# Mutating a minibinder against a YbjN domain-containing protein

The target is the YbjN domain-containing protein of Mycobacterium parmense.

Target sequence: MCAGLIERYMSTCGLRYVRGEHEGEYFGVASVRARRLHVHLELSASFGDVLIMHVTPACTFPVADRARLARFADAWNRQDHHVTAIVHDCSDARRIGICARRSGWIRDDLSLEEFASAADSTVADAIDLFAELISIIEIPSAAHPLLRDAG

Starting binder sequence: SKSGKDAFIDLLEIILHILQKPNLDAEERLDKAEKAMEAARIFAAMVDSSEELDKLEDKIVENLETKDISELVDELYDMIDELAAQ

This is the structural model for those sequences.
Amino acid sequence: MCAGLIERYMSTCGLRYVRGEHEGEYFGVASVRARRLHVHLELSASFGDVLIMHVTPACTFPVADRARLARFADAWNRQDHHVTAIVHDCSDARRIGICARRSGWIRDDLSLEEFASAADSTVADAIDLFAELISIIEIPSAAHPLLRDAG
Amino acid sequence: SKSGKDAFIDLLEIILHILQKPNLDAEERLDKAEKAMEAARIFAAMVDSSEELDKLEDKIVENLETKDISELVDELYDMIDELAAQ
């Protein structure tokens, strides 16, 4: 049920996606307000009705920025936002990342329109998070921008 | 071909996301990346990049055990940027 809704959302909105290792896990690319972001959706293995959504910028940061990112994330998370800023390790030990996370209960009777509204607002809120982060952190000019144009 | 290029770039970005995702062991990372590479093959063919995708797959397999994927990530960024600039 819930996995089918996620697939309908991604297909209907024209999002390119790939199923992950388990049913209910998806990797995609979202284009919202002319920005491209990496999206990971996963249904909880325990209940199947709890969606965990991570929105990740296309770039990472030097590990030296950990303290600055953590302070930014703490400040963001103390405000009443719909997404939580998560500072996380990367597979490349020289780098550290930040993503926007939202989790929530998905009712069995949730319409595609209701789901799409929630998912799109999560991406939009993530864009706000990363736009604020840009104002605080110098980003290498020649490489991988925090917010990429959709093309 | 332009829509094929855009689709290929999208799938390369998904592979990039998988390669950078934390807390995956080599087997999990390969399995997730293989699904994205399989989806990418038809689009790679559309833009004459099948050989480059094959080389990328070989490098992913070769580097699973090293834990040092930073060069591979950098190469993938370069590949995406080159395609986007066309």

Every structure and outcome here is computed, with effects drawn from comparisons of predicted complexes rather than from measurement.

## Helix 1 and the target's strands

Step 1 applies D10W to the starting design, which is the first incumbent, or best design so far. Binder Asp10, in helix 1, packs against target Arg16 and forms salt bridges with both Arg16 and Arg36. Modelled with the target, the variant is seemingly a much weaker binder. It has no reliable pose, probably because a bulky, neutral indole cannot replace a carboxylate between two positive charges.

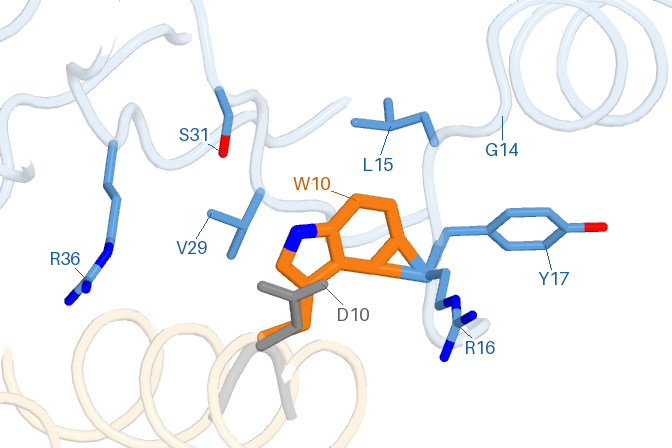
D10W is shown near target Arg16, Val29 and Arg36, with the old side chain gray, the new one orange and target residues blue. Here and below, any dashes link polar atoms that lie close in one sampled model; the text follows the consensus of the predictions, so the two can differ.

Step 2, L11A, shortens the neighbouring binder leucine, which also rests against target Arg16. The mutation is predicted to weaken the interaction greatly, and the complex cannot be placed with confidence. Arginine has a hydrocarbon stem as well as a charged tip, and alanine may be too small to cover it.

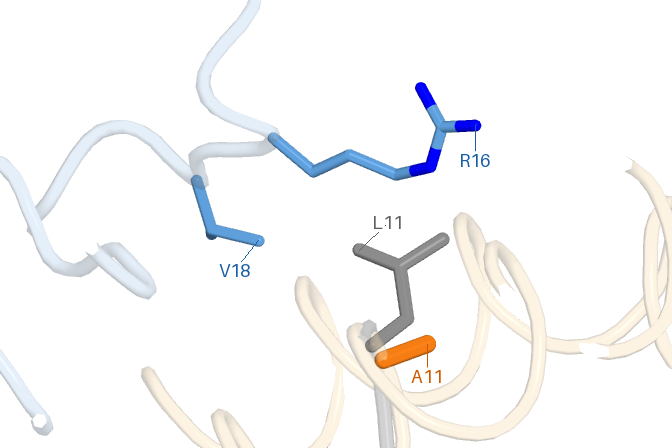
L11A is shown beside target Arg16 and Val18.

Step 3 is L19S+K35Y. Binder Leu19 makes a backbone hydrogen bond to target Ser91, while Lys35, in helix 2, grazes the target from Val18 to Glu21. The variant shows poorer predicted binding. Its pose is uncertain, and the cost cannot be assigned to either mutation. Serine keeps the backbone atoms, though it favors a helix less than leucine does.

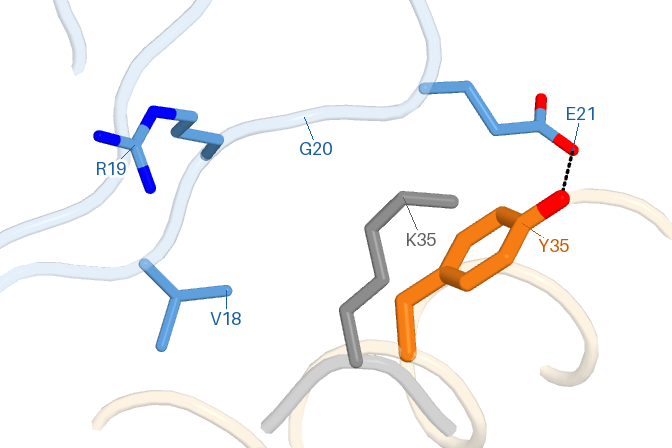
K35Y is shown near target Val18, Arg19, Gly20 and Glu21.

Step 4 is H17L+Q20R. Binder His17 lies against target Phe27, His38 and His40, and binder Gln20 is hydrogen-bonded to target Ser91, backbone to backbone. Think of this pair as a large downgrade to modelled binding. No dependable pose emerges. Removing a flat ring from among three target rings is a plausible cause, but the arginine may contribute too.

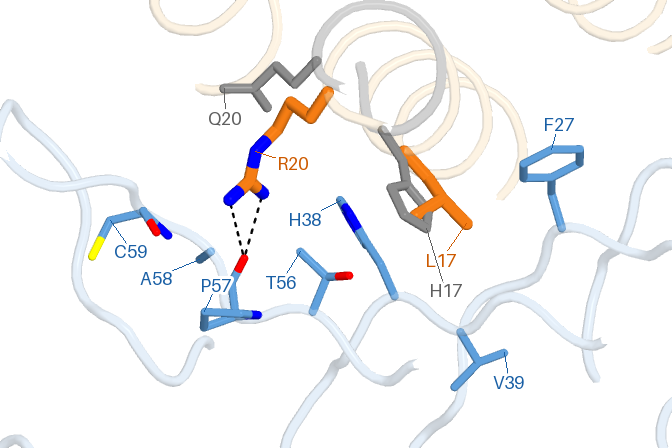
H17L+Q20R is shown with target Phe27, His38, Thr56 and Ala58.

## Helix 4 and the loop after helix 1

Step 5, D81Y, replaces an aspartate in binder helix 4 that only brushes target His144. As a result, predicted affinity is gained, and the variant becomes the incumbent. Tyr81 packs on target His144 and Pro145, and its broad ring probably suits these cyclic side chains better than a short carboxylate does.

Other contacts change too. Binder Ser70 now packs on target Arg94, and binder Asp74 forms a salt bridge with that arginine while approaching the like-charged target Asp92. Binder Glu13 loses its bridge to target Arg148, and binder Tyr77 stops packing on target Ala58.

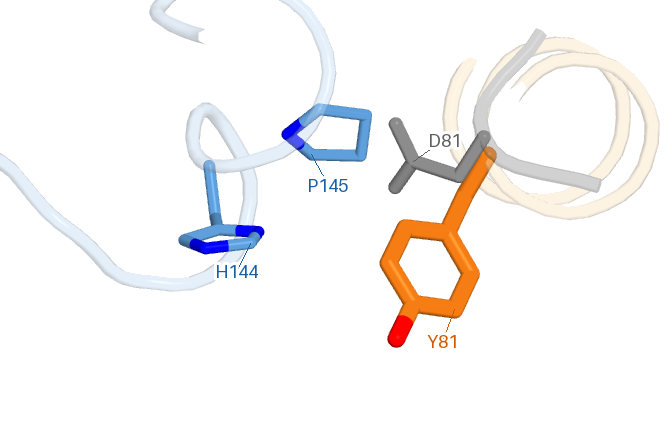
D81Y is shown beside target His144 and Pro145.

Step 6 is H17K+P22A. Binder His17 still meets target Phe27, His38 and His40, and Pro22, in the loop after helix 1, now rests on target His88. The modelled variant appears to be a far weaker binder, with no trustworthy pose. The loss of the ring at position 17 is again a suspect, although a looser loop without proline could also be responsible.

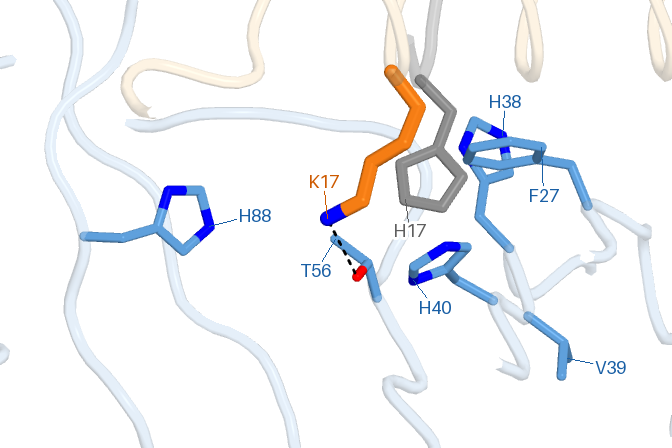
H17K is shown among target Phe27, His38, His40 and Thr56.

Step 7, D74G, removes the binder side chain that bridges to target Arg94 and lies near target Asp92. The prediction is that this weakens the interaction. Gly74 has no steady contact. Binder Asp68 takes over the bridge and Tyr77 packs on target Ala58 again, but binder Ser70 leaves target Arg94 and binder Arg29 loses a hydrogen bond to target Ser91. Relieving the nearby repulsion apparently does not compensate, and glycine may also loosen the helix.

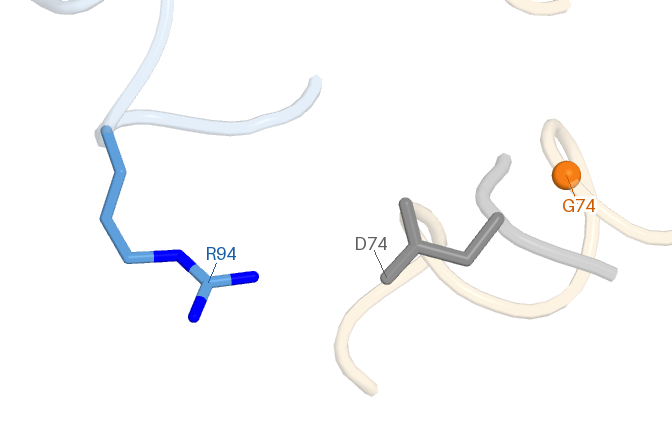
D74G is shown near target Arg94.

## Along helix 1

Step 8, D10R, reverses the charge of the binder aspartate that pairs with target Arg16 and Arg36. The variant shows much poorer computed binding. No convincing pose is found, consistent with repulsion when a third arginine is brought between the other two.

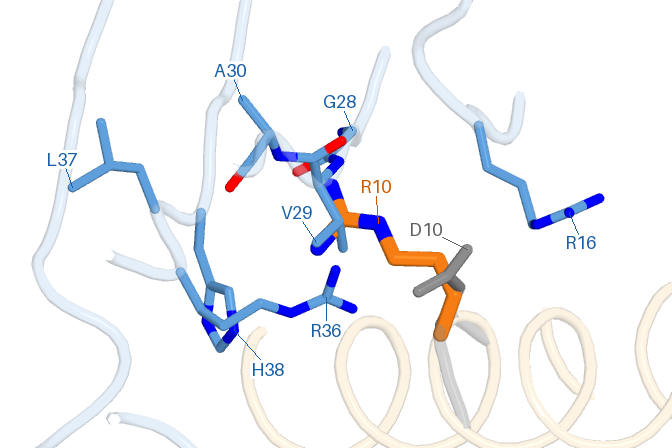
D10R, laid onto the earlier design's pose, is shown with target Arg16, Val29 and Arg36.

Step 9 tests Q20R alone. In this incumbent, binder Gln20 only skims target Thr60 and the loop from His88 to Ser91. The mutation amounts to a downgrade in predicted binding. The pose shifts, leaving Arg20 in faint contact with target Trp105. Binder Glu13 loses its hydrogen bond to target His38, while binder Ile14 and His17 come off target Phe27 and His40, respectively. The long, charged side chain seems to unsettle the whole helix. It also means that step 4 cannot be blamed on H17L alone.

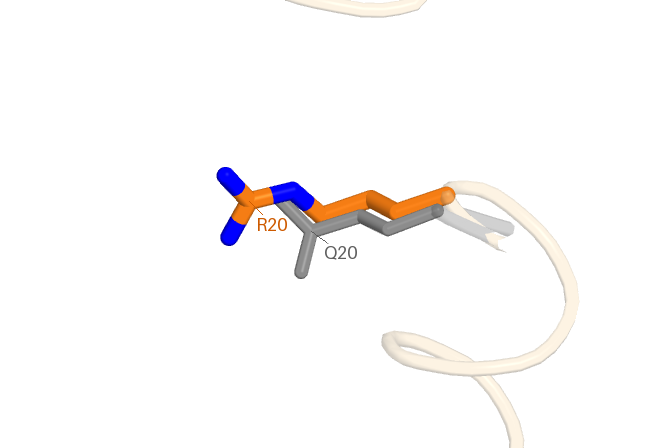
Q20R is shown with the old binder laid onto the new pose, and no target residue is close enough to be drawn.

Step 10 is D6N+H17Y. Binder Asp6 has no steady target contact, whereas His17 packs on target Phe27, His38 and His40. With these mutations, predicted affinity rises, and both pass into the new incumbent. Binder Tyr17 keeps all three partners, and Asn6 makes no steady contact. Binder Gln20 recovers its backbone bond with target Ser91, while binder Lys21 leaves target Phe27 and His40 and binder Pro22 leaves target His88. A larger aromatic ring may fill the site better, but neither mutation is tested alone.

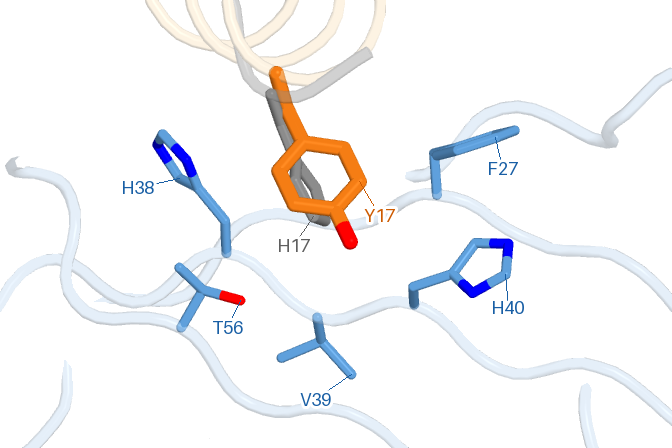
H17Y is shown among target Phe27, His38, His40 and Thr56.

Step 11, A7G, removes a binder methyl group that lies just within reach of target Arg16. In the modelled complex, the variant is seemingly no different as a binder, so the incumbent stays. Gly7 remains in marginal contact, and binder Phe43 now packs on the arginine, perhaps offsetting any small loss.

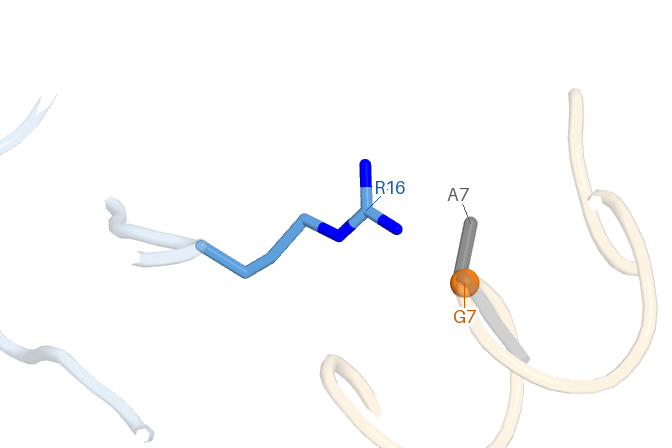
A7G is shown beside target Arg16.

## Around the target's arginines

Step 12 is Y77R+Y81D. In binder helix 4, Tyr77 packs on target His144 and Leu147, and Tyr81 on target Pro145. Together the mutations are expected to weaken the interaction. Asp81 forms a salt bridge with target Arg148, but Arg77 sits close to that same positive charge. Binder Ile9 and Glu13 now pack on target Arg36, although Glu13 loses its bridge to it. One new ion pair seems a poor exchange for two packed rings, in keeping with the preference for Tyr81 in step 5.

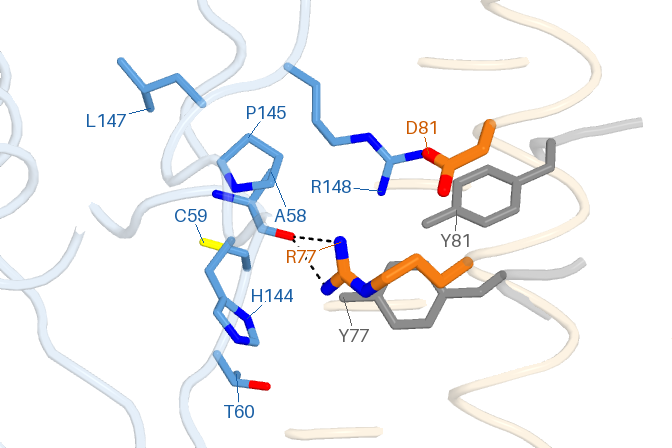
Y77R+Y81D is shown with target His144, Pro145, Leu147 and Arg148.

Step 13 is D10P. Binder Asp10 now packs on target Val29 as well as Arg16 and keeps its bridges to Arg16 and Arg36. The variant shows far poorer predicted binding, and its placement is unreliable. Proline removes the charge and also a backbone hydrogen-bond donor within helix 1, so both effects may contribute.

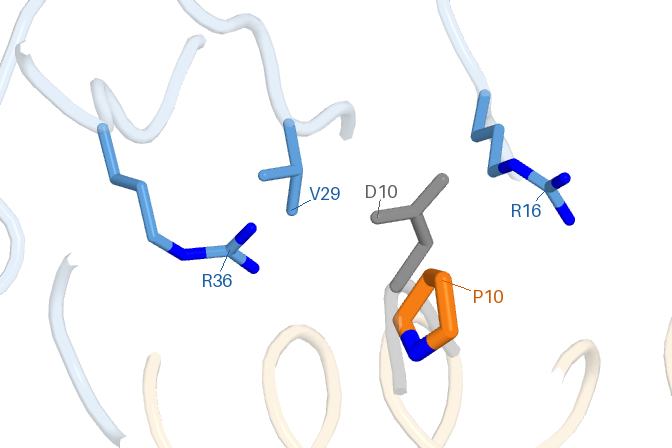
D10P is shown with target Arg16, Val29 and Arg36.

Step 14, D10Q+K35M, changes the same doubly bridged aspartate along with binder Lys35, which packs on target Gly20. Think of the pair as a severe downgrade to computed binding. Again no pose is credible. K35M may share the blame, but all four replacements at position 10 lack a negative charge and all fare badly, suggesting that even a polar amide is not enough.

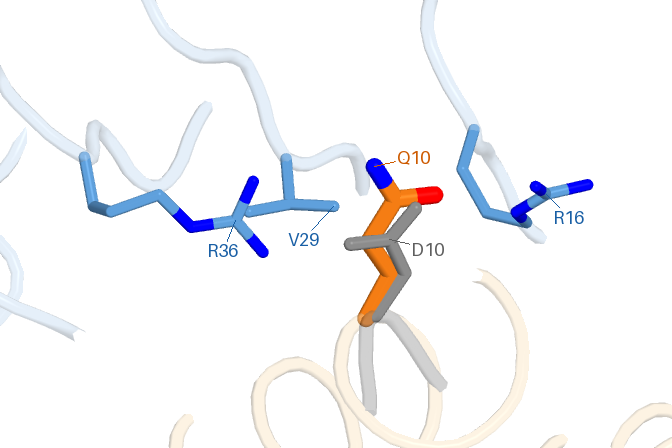
D10Q, laid onto the earlier design's pose, is shown with target Arg16, Val29 and Arg36.

Step 15 is E13H. Binder Glu13 forms a salt bridge with target Arg36, hydrogen-bonds to His38, and packs on His38 and Leu146. The mutation brings a gain in predicted affinity and is carried forward in the new incumbent. Binder His13 keeps the hydrogen bond and packs on all three target residues. Binder Ile9 also packs on target Arg36, and binder Tyr77 hydrogen-bonds to the backbone of target Ala58. An imidazole offers both a flat face and polar nitrogens, which seems worth more here than the salt bridge, perhaps because binder Asp10 already pairs with that arginine.

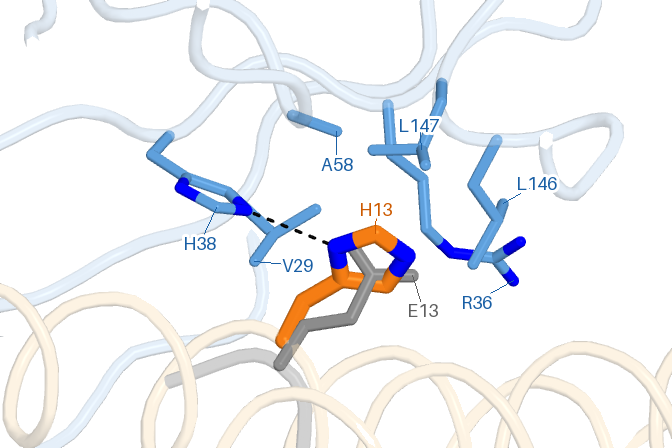
E13H is shown with target Arg36, His38 and Leu146.

Step 16, F43Y, adds a hydroxyl to a ring in binder helix 2 that is only lightly in contact with target Arg16. The modelled variant seems to bind about as well as the incumbent, which is retained. Tyr43 is just as peripheral, so the hydroxyl probably has little to engage.

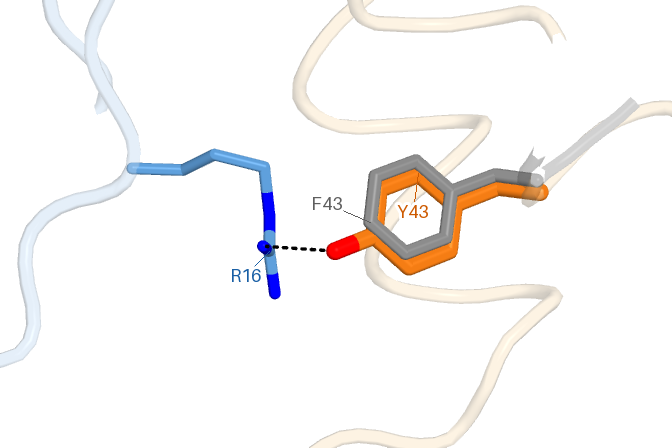
F43Y is shown near target Arg16.

## Both ends of helix 1

Step 17 is Q20R+P22S. Binder Gln20 makes its backbone bond with target Ser91, and binder Pro22 packs on target Asp89. The pair is predicted to weaken the interaction greatly. The pose moves, with Arg20 hydrogen-bonding to the backbone of target Ala58 and Ser22 making no steady contact. Three other binder contacts disappear: His13 packing on target His38, Ile69 packing on target Ser91, and the hydrogen bond from Ser70 to target Asp92. The displacement recalls step 9. P22S may deepen the loss, but the incumbent has changed since then, so its share is uncertain.

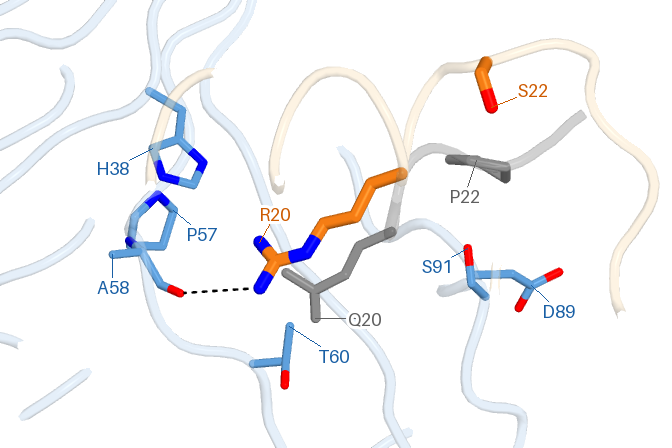
Q20R+P22S is shown with target Ala58, Asp89 and Ser91.

Step 18, L11F, enlarges the binder residue that packs on target Arg16. The variant shows essentially unchanged predicted binding and is not adopted. Phe11 keeps that contact and also reaches target Val18. Taken with step 2, this suggests that the position needs enough hydrophobic bulk, and that leucine already supplies it.

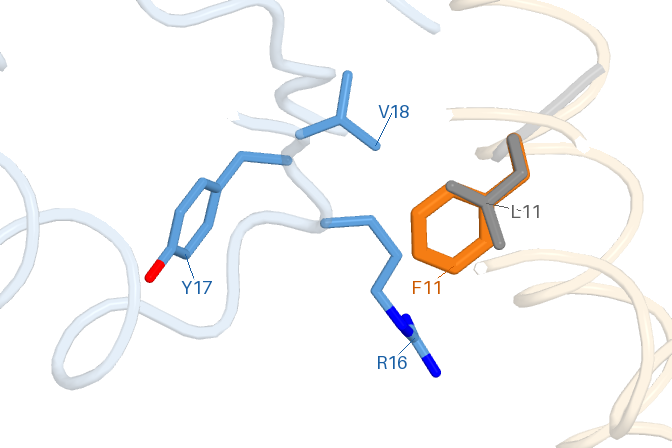
L11F is shown with target Arg16, Tyr17 and Val18.

Step 19 applies A7G to the present incumbent, in which binder Ala7 packs on target Arg16. The mutation is about neutral for modelled binding, and alanine stays. Gly7 only grazes the arginine, and binder Phe43 again packs against it, possibly making up the difference.

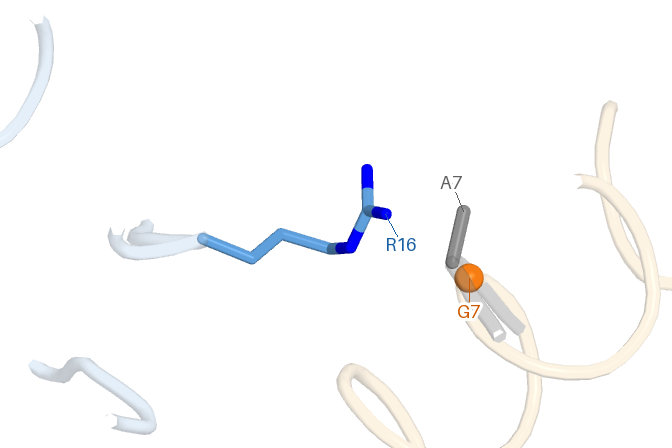
A7G is shown next to target Arg16.

## What the target asks of a binder

The best design overall is the incumbent from step 15, carrying D6N+E13H+H17Y+D81Y. Its modelled interface is confident, and it is predicted to bind far better than the starting design.

Final binder sequence: SKSGKNAFIDLLHIILYILQKPNLDAEERLDKAEKAMEAARIFAAMVDSSEELDKLEDKIVENLETKDISELVDELYDMIYELAAQ

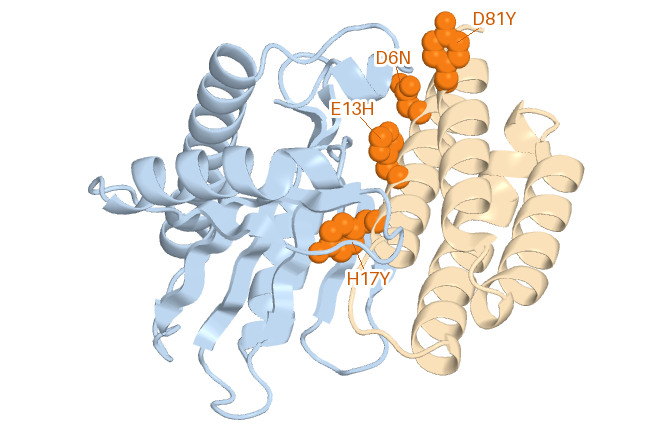
The whole final complex is shown with the target pale blue, the binder pale orange and the side chains that differ from the start as orange spheres.

The predictions favor a binder that lays helix 1 across the target's strands. Binder position 10 calls for a negative charge between target Arg16 and Arg36, with aspartate the only acid tried. Position 11 needs a substantial hydrophobic side chain against target Arg16, either leucine or phenylalanine. Position 13 prefers histidine to glutamate among target Arg36, His38 and Leu146. Position 17 appears to suit an aromatic ring against target Phe27, His38 and His40, although all evidence there comes from paired mutations. Binder Ile14 and Ile18 add packing on target Phe27 but are untested, and Asn6 ends up making a backbone hydrogen bond to target Arg36.

On helix 4, the predictions favor Tyr81 against target His144 and Pro145, Asp74 beside target Arg94 and, less certainly, Tyr77 near target Ala58 and Leu146. Binder positions 7 and 43 tolerate the small changes tried.

The changes they disfavor are removing the charge at binder position 10, shrinking position 11 to alanine, placing arginine at position 20 or glycine at position 74, and trading both helix 4 tyrosines for charged residues. Binder Pro22 is also best kept, though it is never changed alone.